# Mutations in an antibody Fv modelled against the ribonuclease VapC

Target, the bacterial ribonuclease VapC: MIVVVDASVALKWFLRWHPEEADADAAAAILEAVGDGRLQMLQPPHFIAEVAAVLTRVKPDGALQDLDDLGQVDWTVAESSAIYAQAATLAIRLRHHLFDTLYHATSLSTPGAMLVTADDAYFDKAVPEGRIVRLADFALTTE

Starting Fv: VH: QVQLVQSGAEVKKPGASVKVSCKAFGYGFTYNRIHWVRQAPGQGLEWVGWISIIRGKTNYAQKFQGRVTMTRDTSISTAYMELSRLRSDDTAVYYCARRLLFAPGLMIWGQGTMVTVSS VL: DIQMTQSPSSVSASVGDRVTIACRASESVEDYLNWYQQRPGKAPQLLIYAADNLESGVPSRFSGSGSGTDFTLTINSLQPEDFATYYCQQDYSQRLTFGGGTKLEIK

Predicted complex (target, then binder):
Amino acid sequence: MIVVVDASVALKWFLRWHPEEADADAAAAILEAVGDGRLQMLQPPHFIAEVAAVLTRVKPDGALQDLDDLGQVDWTVAESSAIYAQAATLAIRLRHHLFDTLYHATSLSTPGAMLVTADDAYFDKAVPEGRIVRLADFALTTE
Amino acid sequence: QVQLVQSGAEVKKPGASVKVSCKAFGYGFTYNRIHWVRQAPGQGLEWVGWISIIRGKTNYAQKFQGRVTMTRDTSISTAYMELSRLRSDDTAVYYCARRLLFAPGLMIWGQGTMVTVSS
Amino acid sequence: DIQMTQSPSSVSASVGDRVTIACRASESVEDYLNWYQQRPGKAPQLLIYAADNLESGVPSRFSGSGSGTDFTLTINSLQPEDFATYYCQQDYSQRLTFGGGTKLEIK
Repeated sequence: MIVVVDASVALKWFLRWHPEEADADAAAAILEAVGDGRLQMLQPPHFIAEVAAVLTRVKPDGALQDLDDLGQVDWTVAESSAIYAQAATLAIRLRHHLFDTLYHATSLSTPGAMLVTADDAYFDKAVPEGRIVRLADFALTTE
Repeated sequence: QVQLVQSGAEVKKPGASVKVSCKAFGYGFTYNRIHWVRQAPGQGLEWVGWISIIRGKTNYAQKFQGRVTMTRDTSISTAYMELSRLRSDDTAVYYCARRLLFAPGLMIWGQGTMVTVSS
Repeated sequence: DIQMTQSPSSVSASVGDRVTIACRASESVEDYLNWYQQRPGKAPQLLIYAADNLESGVPSRFSGSGSGTDFTLTINSLQPEDFATYYCQQDYSQRLTFGGGTKLEIK
């Protein structure tokens, strides 16, 4: 299965040690499934930069180690003029920021790919466009 | 049920080499680092180095540069530490330990492998 | 490399006592300081990570404090099972270093 994760999901990997972090176990399950080959990650090229921008603000003491750890995770980078055009169309239609809609456009560009997000505001706007699921509803627990 | 299982005890002569294995079992992140830590009899813990399981990247303590080689076989989730030109003061228990990705600390430890270097 | 100095090297205490163990780094490690317990003949076990966070399953009588260069492990109301050696360890650098250890002996 191919997934696109946005920064809202990825940041839960770095914050799972914080007791107030919602859905941290669901985010960790995605990372585990990527590591054992059950999921394949597909990402826009700005993914690391967005994660770094948040980490340097919210946990500056751990940010460099966390970014080094993120570099251990493999993903495919997708970038094309068609993805940018689709992201722009979503941003205009949904009145939402382009950096967020790039994740969704990336999932729409590849058959079978799904955006997993913890951004409820974007999800509520974007669910009719398809290929998007909330982290809390993402089912990998088949056991 | 996540665990690290190491190869058995070894007795070596000075000048020889030893290769210790560390096999990972159970659920876990394949994108983790395996650290090697040794403990001479009656002494404290001494970090030897780490290897990234997926990437094969290594980092060694300065003391062991040129004598230690860490490798892995990703198909069987096994890391190896080879220490060459053994001396009597290399006699120690050698532990492997796994740092979970994005976590601080060494949460999962192997049982240890006693390496004895004596003439 | 960053040197970690523990004190005392050993301590004797009675069941129910409060014990503190100090760890000092040669340069700031921010809060990248972990504590381990090692029982005789066993591998070390993580007790506390990032200076003051208890690992899952660790009794609440254990606590950590400090940042920068000076850190403390505290054990409130010692139990017989706390007889062990305790190590601090920094992971601020990619080259980890351990303190020399503190052996806790119960009278």

The site comprises helical VapC residues around W13 and F14, L31 to D36, and D61 to Q72, together with the loop residues R16, W17, K59, V73 and D74. Binder residues are labelled HC (heavy chain) or LC (light chain) and are numbered sequentially along each chain. All structures and binding effects described here are computed, and only experiments could confirm them. Each candidate is compared with its parent, the best design up to that point.

## HC Y to L at position 31 and L to K at position 100

In the starting design, HC Y31 in CDR-H1 lies against VapC V34, G35, Q72, V73 and D74, while HC L100 in CDR-H3 only grazes VapC R16. With leucine and lysine in their places, the candidate underperforms in silico and is set aside.

No reliable binding geometry emerges. Leucine may cover too little of the surface under the tyrosine ring, and lysine may be repelled by VapC R16, but the two effects cannot be separated.

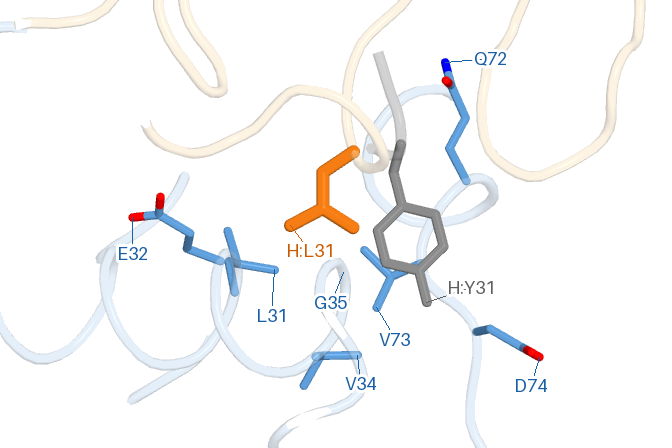
HC Y to L at position 31 near VapC V34, G35, Q72 and D74, with the old side chain gray, the new one orange and target residues blue. Here and below, any dashes link polar atoms that lie close in one sampled model; the text goes by what most predictions agree on, which may be fewer bonds.

## HC R to K at position 55 and F to P at position 102

HC R55 in CDR-H2 forms a salt bridge with VapC D74 and a hydrogen bond to the G71 backbone. HC F102 in CDR-H3 nestles among VapC W13, F14, L31, D69 and L70, with backbone hydrogen bonds to W17 and D69. Predicted affinity is lower for the double mutant, so the parent stays.

Its contacts are uncertain. Proline lacks both an aromatic ring and a backbone NH, making it a likelier cause than the charge-preserving lysine, although neither is tested alone.

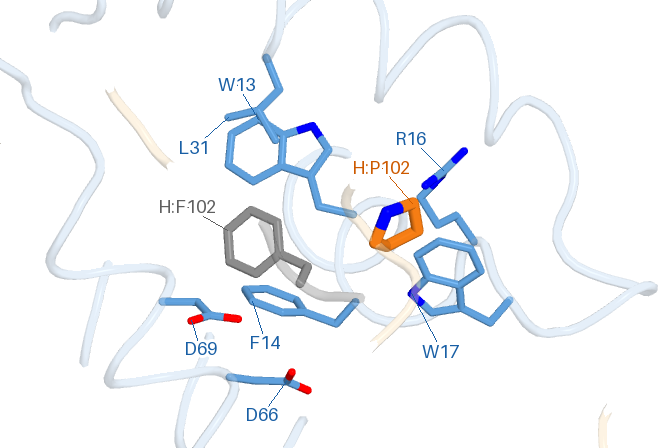
HC F to P at position 102, overlaid on the parent's pose beside VapC W13, F14, W17, L31 and D69.

## HC F to I at position 102 and LC E to Y at position 30

Isoleucine replaces HC F102 in its largely hydrophobic pocket, and tyrosine replaces LC E30, a CDR-L1 residue resting against the similarly charged VapC D61. The modelled interaction gets weaker, and neither mutation is kept.

The candidate cannot be placed on the target with confidence. Removing a charge repulsion would ordinarily help, so branched isoleucine may fill the pocket poorly, or tyrosine may be too large for its surroundings.

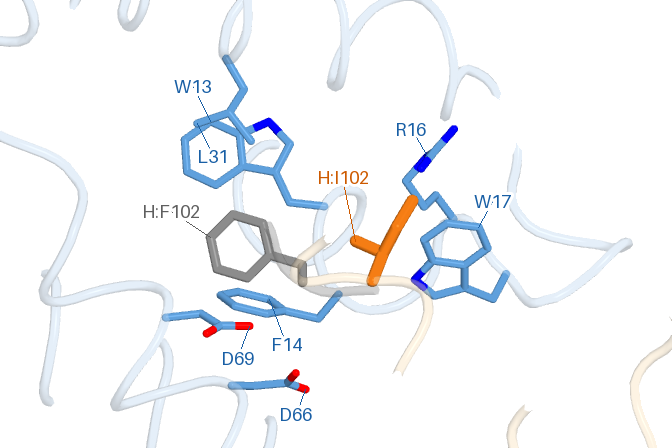
HC F to I at position 102, overlaid on the parent's pose beside VapC W13, F14, L31 and D69.

## LC Y to H at position 49

The framework residue LC Y49 leans on VapC W17. Histidine here lowers predicted affinity, and the tyrosine is retained.

No dependable contacts can be assigned to the variant. Its smaller, more polar ring probably makes a poorer partner for the broad indole of the target's tryptophan.

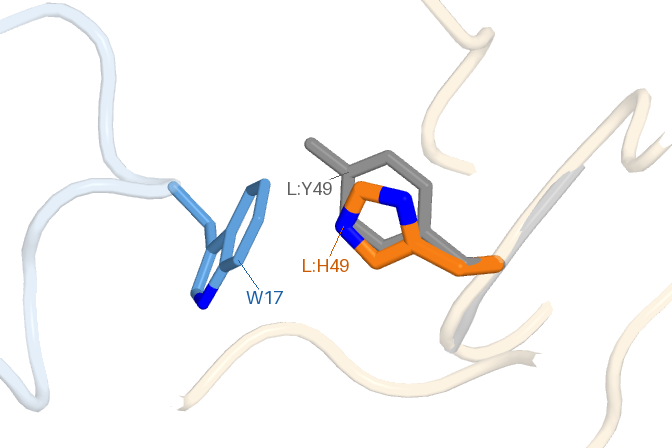
LC Y to H at position 49, overlaid on the parent's pose next to VapC W17.

## HC F to Y at position 29

HC F29 in CDR-H1 makes only glancing contact with VapC E32, and the mutation adds a hydroxyl to its ring. This candidate underperforms the parent in silico and is dropped.

Its binding mode is unresolved, and so marginal a contact does not explain the loss. Phenylalanine here commonly points into the antibody domain, where a hydroxyl could disturb the loop.

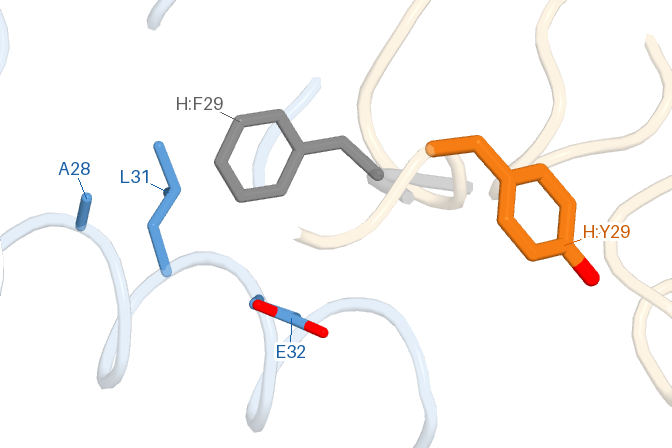
HC F to Y at position 29, with VapC A28, L31 and E32.

## HC Y to R at position 31 and R to I at position 33

Both mutations fall in CDR-H1, where HC Y31 covers the surface around VapC V34 and V73, and HC R33 pairs with VapC D68. The modelled interaction weakens, leaving the parent in place.

The model offers no trustworthy arrangement of this complex. Isoleucine cannot form a salt bridge, and arginine may suit the valine surface less well than an aromatic ring does; either could account for the result.

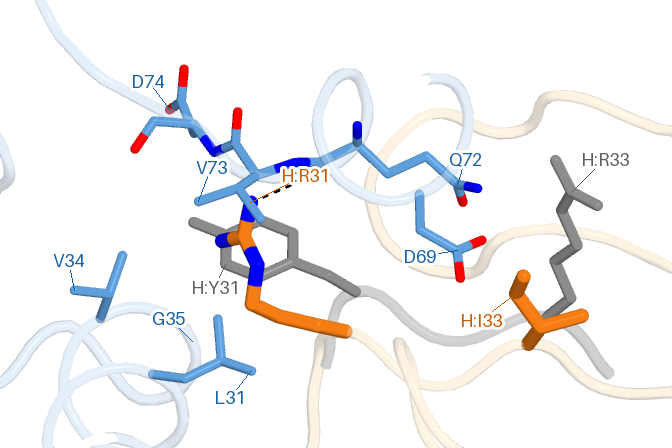
HC Y to R at position 31 and R to I at position 33, with VapC V34, G35, D69, Q72 and V73.

## HC R to Y at position 99

HC R99 in CDR-H3 forms a salt bridge with VapC D69. With tyrosine substituted, predicted affinity is far lower, and the mutation is rejected.

The new contacts cannot be established. A plausible reading is that losing the positive charge and introducing a bulky, rigid ring beside the target's acidic helix are costly in combination.

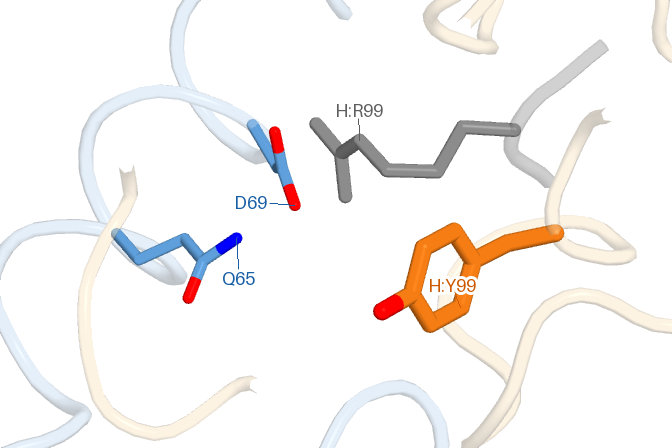
HC R to Y at position 99, with VapC Q65 and D69.

## HC G to T at position 28 and R to K at position 55

HC G28 in CDR-H1 hydrogen bonds through its backbone to VapC E32, while HC R55 engages VapC G71 and D74. The candidate carrying threonine and lysine outperforms the starting design in silico and becomes the parent.

HC T28 brushes VapC G35 and D36, and HC K55 rests on VapC Q72. These modest contacts do not readily explain the gain, although threonine may steady the loop relative to flexible glycine. That lysine is accommodated here also points to proline as the problem in their earlier pairing.

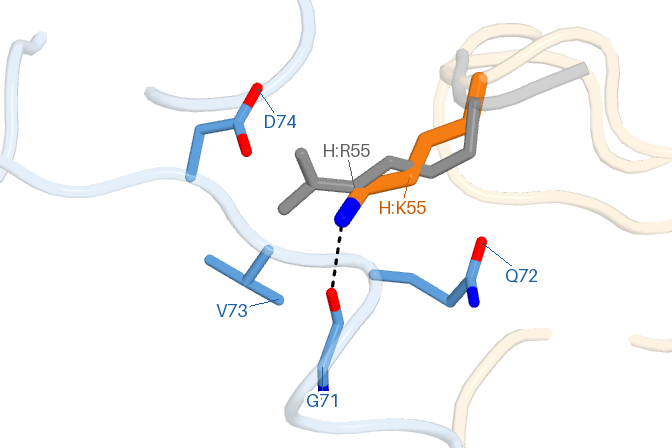
HC R to K at position 55, with VapC G71, Q72, V73 and D74.

## HC R to S at position 99 and F to W at position 102

This candidate shortens HC R99, the partner of VapC D69, and enlarges HC F102, which sits against VapC W13, F14 and L70. It underperforms in silico, and both mutations are discarded.

Its placement on the target is unreliable. Serine gives up the salt bridge and tryptophan may overfill the pocket, but their separate costs are unknown.

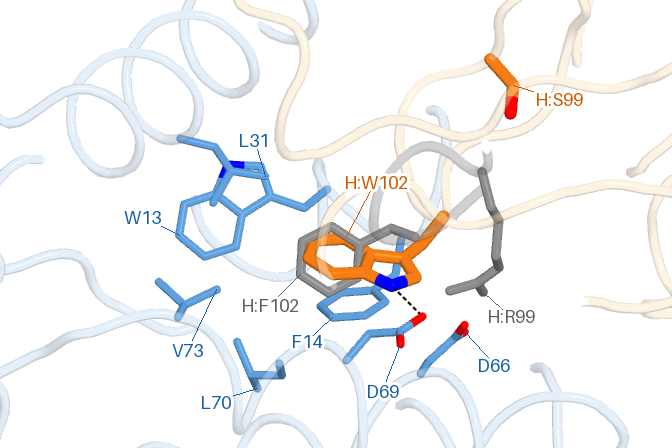
HC F to W at position 102 and R to S at position 99, with VapC W13, F14, L31, D69 and L70.

## HC I to N at position 54 and LC E to G at position 30

HC I54 in CDR-H2 contacts VapC Q72, and LC E30 holds its negative charge close to VapC D61. With asparagine and glycine, the modelled interaction gets stronger, and both are carried forward.

HC N54 hydrogen bonds to VapC D74 and the Q72 backbone, and HC Y31 gains a hydrogen bond to VapC D74. LC G30 merely skims VapC D61. Better polar pairing and relief of charge repulsion are both plausible contributors.

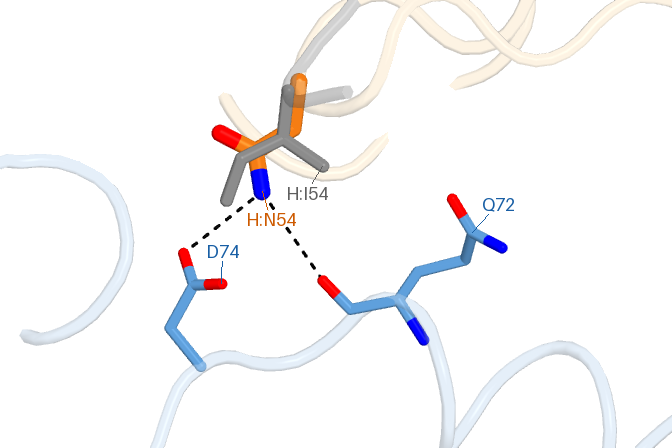
HC I to N at position 54, with VapC Q72 and D74.

## HC S to Q at position 52 and L to R at position 101

HC S52 in CDR-H2 hydrogen bonds to VapC Q72, and HC L101 in CDR-H3 lies across VapC D69 and Q72. Predicted affinity is essentially unchanged by the pair, so the parent stands.

HC Q52 hydrogen bonds to VapC D68 while touching Q72, and HC R101 contacts VapC A28 and forms a salt bridge with E32. However, HC Y31 and N54 lose their hydrogen bonds to VapC D74, which may cancel the gains.

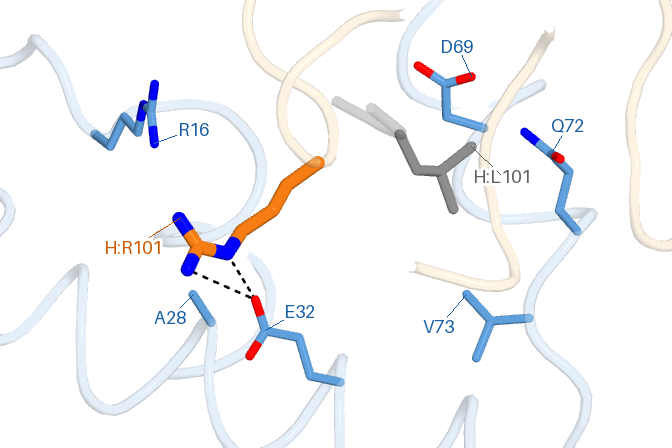
HC L to R at position 101, with VapC A28, E32, D69 and Q72.

## LC Y to H at position 32

In the parent, LC Y32 in CDR-L1 hydrogen bonds to VapC K59 and covers D61 and G62. The histidine candidate performs about equally in silico and is not adopted.

LC H32 scarcely reaches VapC D61 and G62, and the hydrogen bonds from HC S52 to VapC Q72 and from HC N54 to VapC D74 disappear. The contacts do not explain why these losses cost so little.

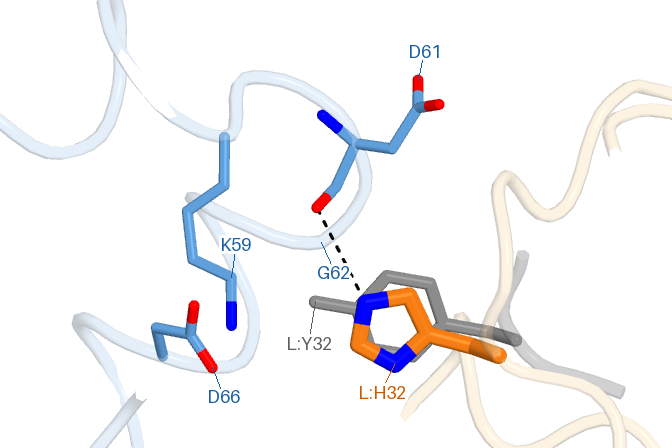
LC Y to H at position 32, with VapC K59, D61 and G62.

## HC M to D at position 107

HC M107, at the base of CDR-H3, has no persistent contact with the target. With aspartate here, predicted affinity is far higher, and this candidate becomes the parent.

HC D107 makes no lasting target contact either, but HC T28 now hydrogen bonds to VapC E32 and settles against G35 and D36. The effect is therefore probably indirect. Aspartate is common at this position in antibodies and may support a loop conformation that seats the Fv better.

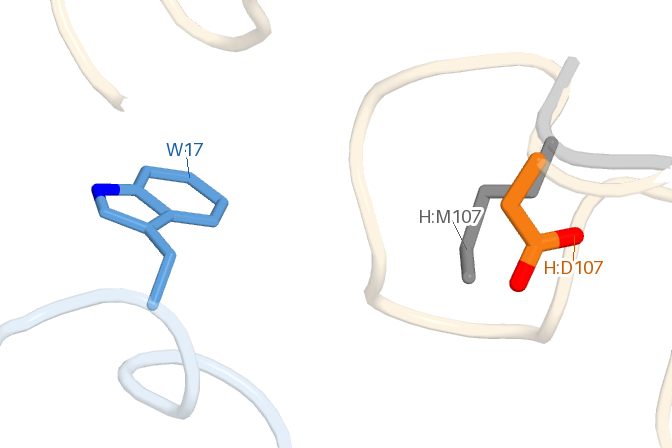
HC M to D at position 107, with VapC W17.

## HC R to H at position 99 and LC A to L at position 50

HC R99 pairs with VapC D69, while LC A50 in CDR-L2 lightly touches VapC W17. With histidine and leucine, the modelled interaction is about as strong as before, and the parent is retained.

HC H99 loses the salt bridge and only grazes VapC Q65, and LC D91 loses its backbone hydrogen bond to that residue. LC L50 presses against VapC W17, which may compensate. Histidine may also fit more easily than the larger tyrosine tried earlier.

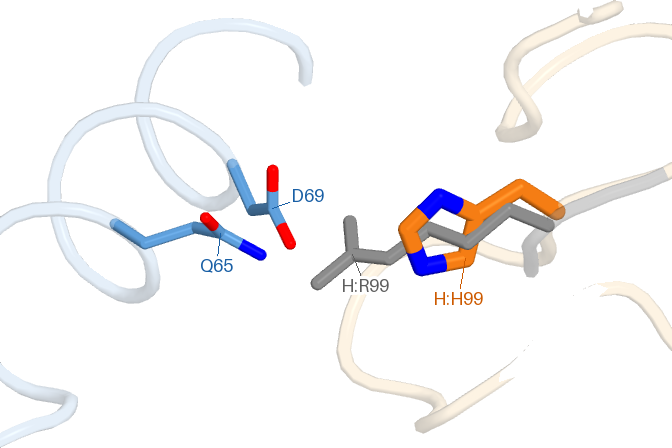
HC R to H at position 99, with VapC Q65 and D69.

## The resulting design and the preferences of the site

The best design overall carries HC G to T at position 28, I to N at position 54, R to K at position 55 and M to D at position 107, plus LC E to G at position 30. It far outperforms the starting Fv in silico, and its interface is predicted with confidence.

Final Fv: VH: QVQLVQSGAEVKKPGASVKVSCKAFGYTFTYNRIHWVRQAPGQGLEWVGWISINKGKTNYAQKFQGRVTMTRDTSISTAYMELSRLRSDDTAVYYCARRLLFAPGLDIWGQGTMVTVSS VL: DIQMTQSPSSVSASVGDRVTIACRASESVGDYLNWYQQRPGKAPQLLIYAADNLESGVPSRFSGSGSGTDFTLTINSLQPEDFATYYCQQDYSQRLTFGGGTKLEIK

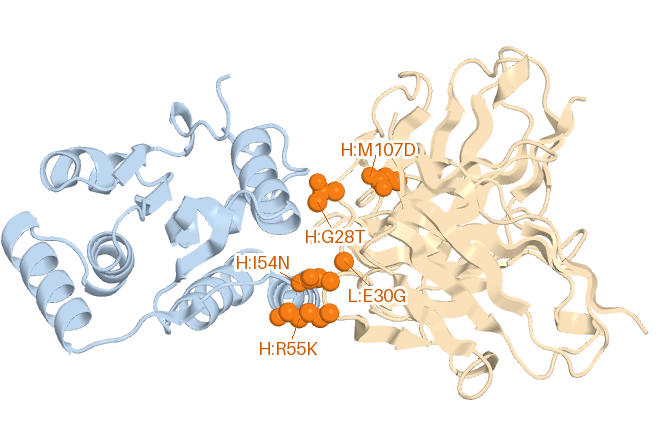
The whole final complex, with VapC pale blue, the Fv pale orange and side chains that differ from the start as orange spheres.

The predictions favor aromatic residues on the nonpolar parts of the site: HC F102 in the pocket lined by VapC W13, F14, L31 and L70, HC Y31 over VapC V34 and V73, and LC Y49 against VapC W17. Around these, they favor positive charges and hydrogen bond donors facing the acidic surface. In the final model, HC R33, K57 and R99 pair with the VapC D68 and D69 patch, HC N54 and K55 both reach VapC D74, and HC S52 hydrogen bonds to VapC Q72. Aspartate at HC position 107 gives the only predicted gain traceable to a single mutation, whereas HC T28 and the small, neutral LC G30 near VapC D61 are each supported as part of a pair.

The predictions disfavor tyrosine at HC position 29 and especially 99, and histidine at LC position 49. Every candidate replacing HC Y31 or F102 also has lower predicted affinity, though always alongside a second mutation. New contacts that come at the expense of existing ones bring no computed advantage in the candidates with HC R101 or LC L50.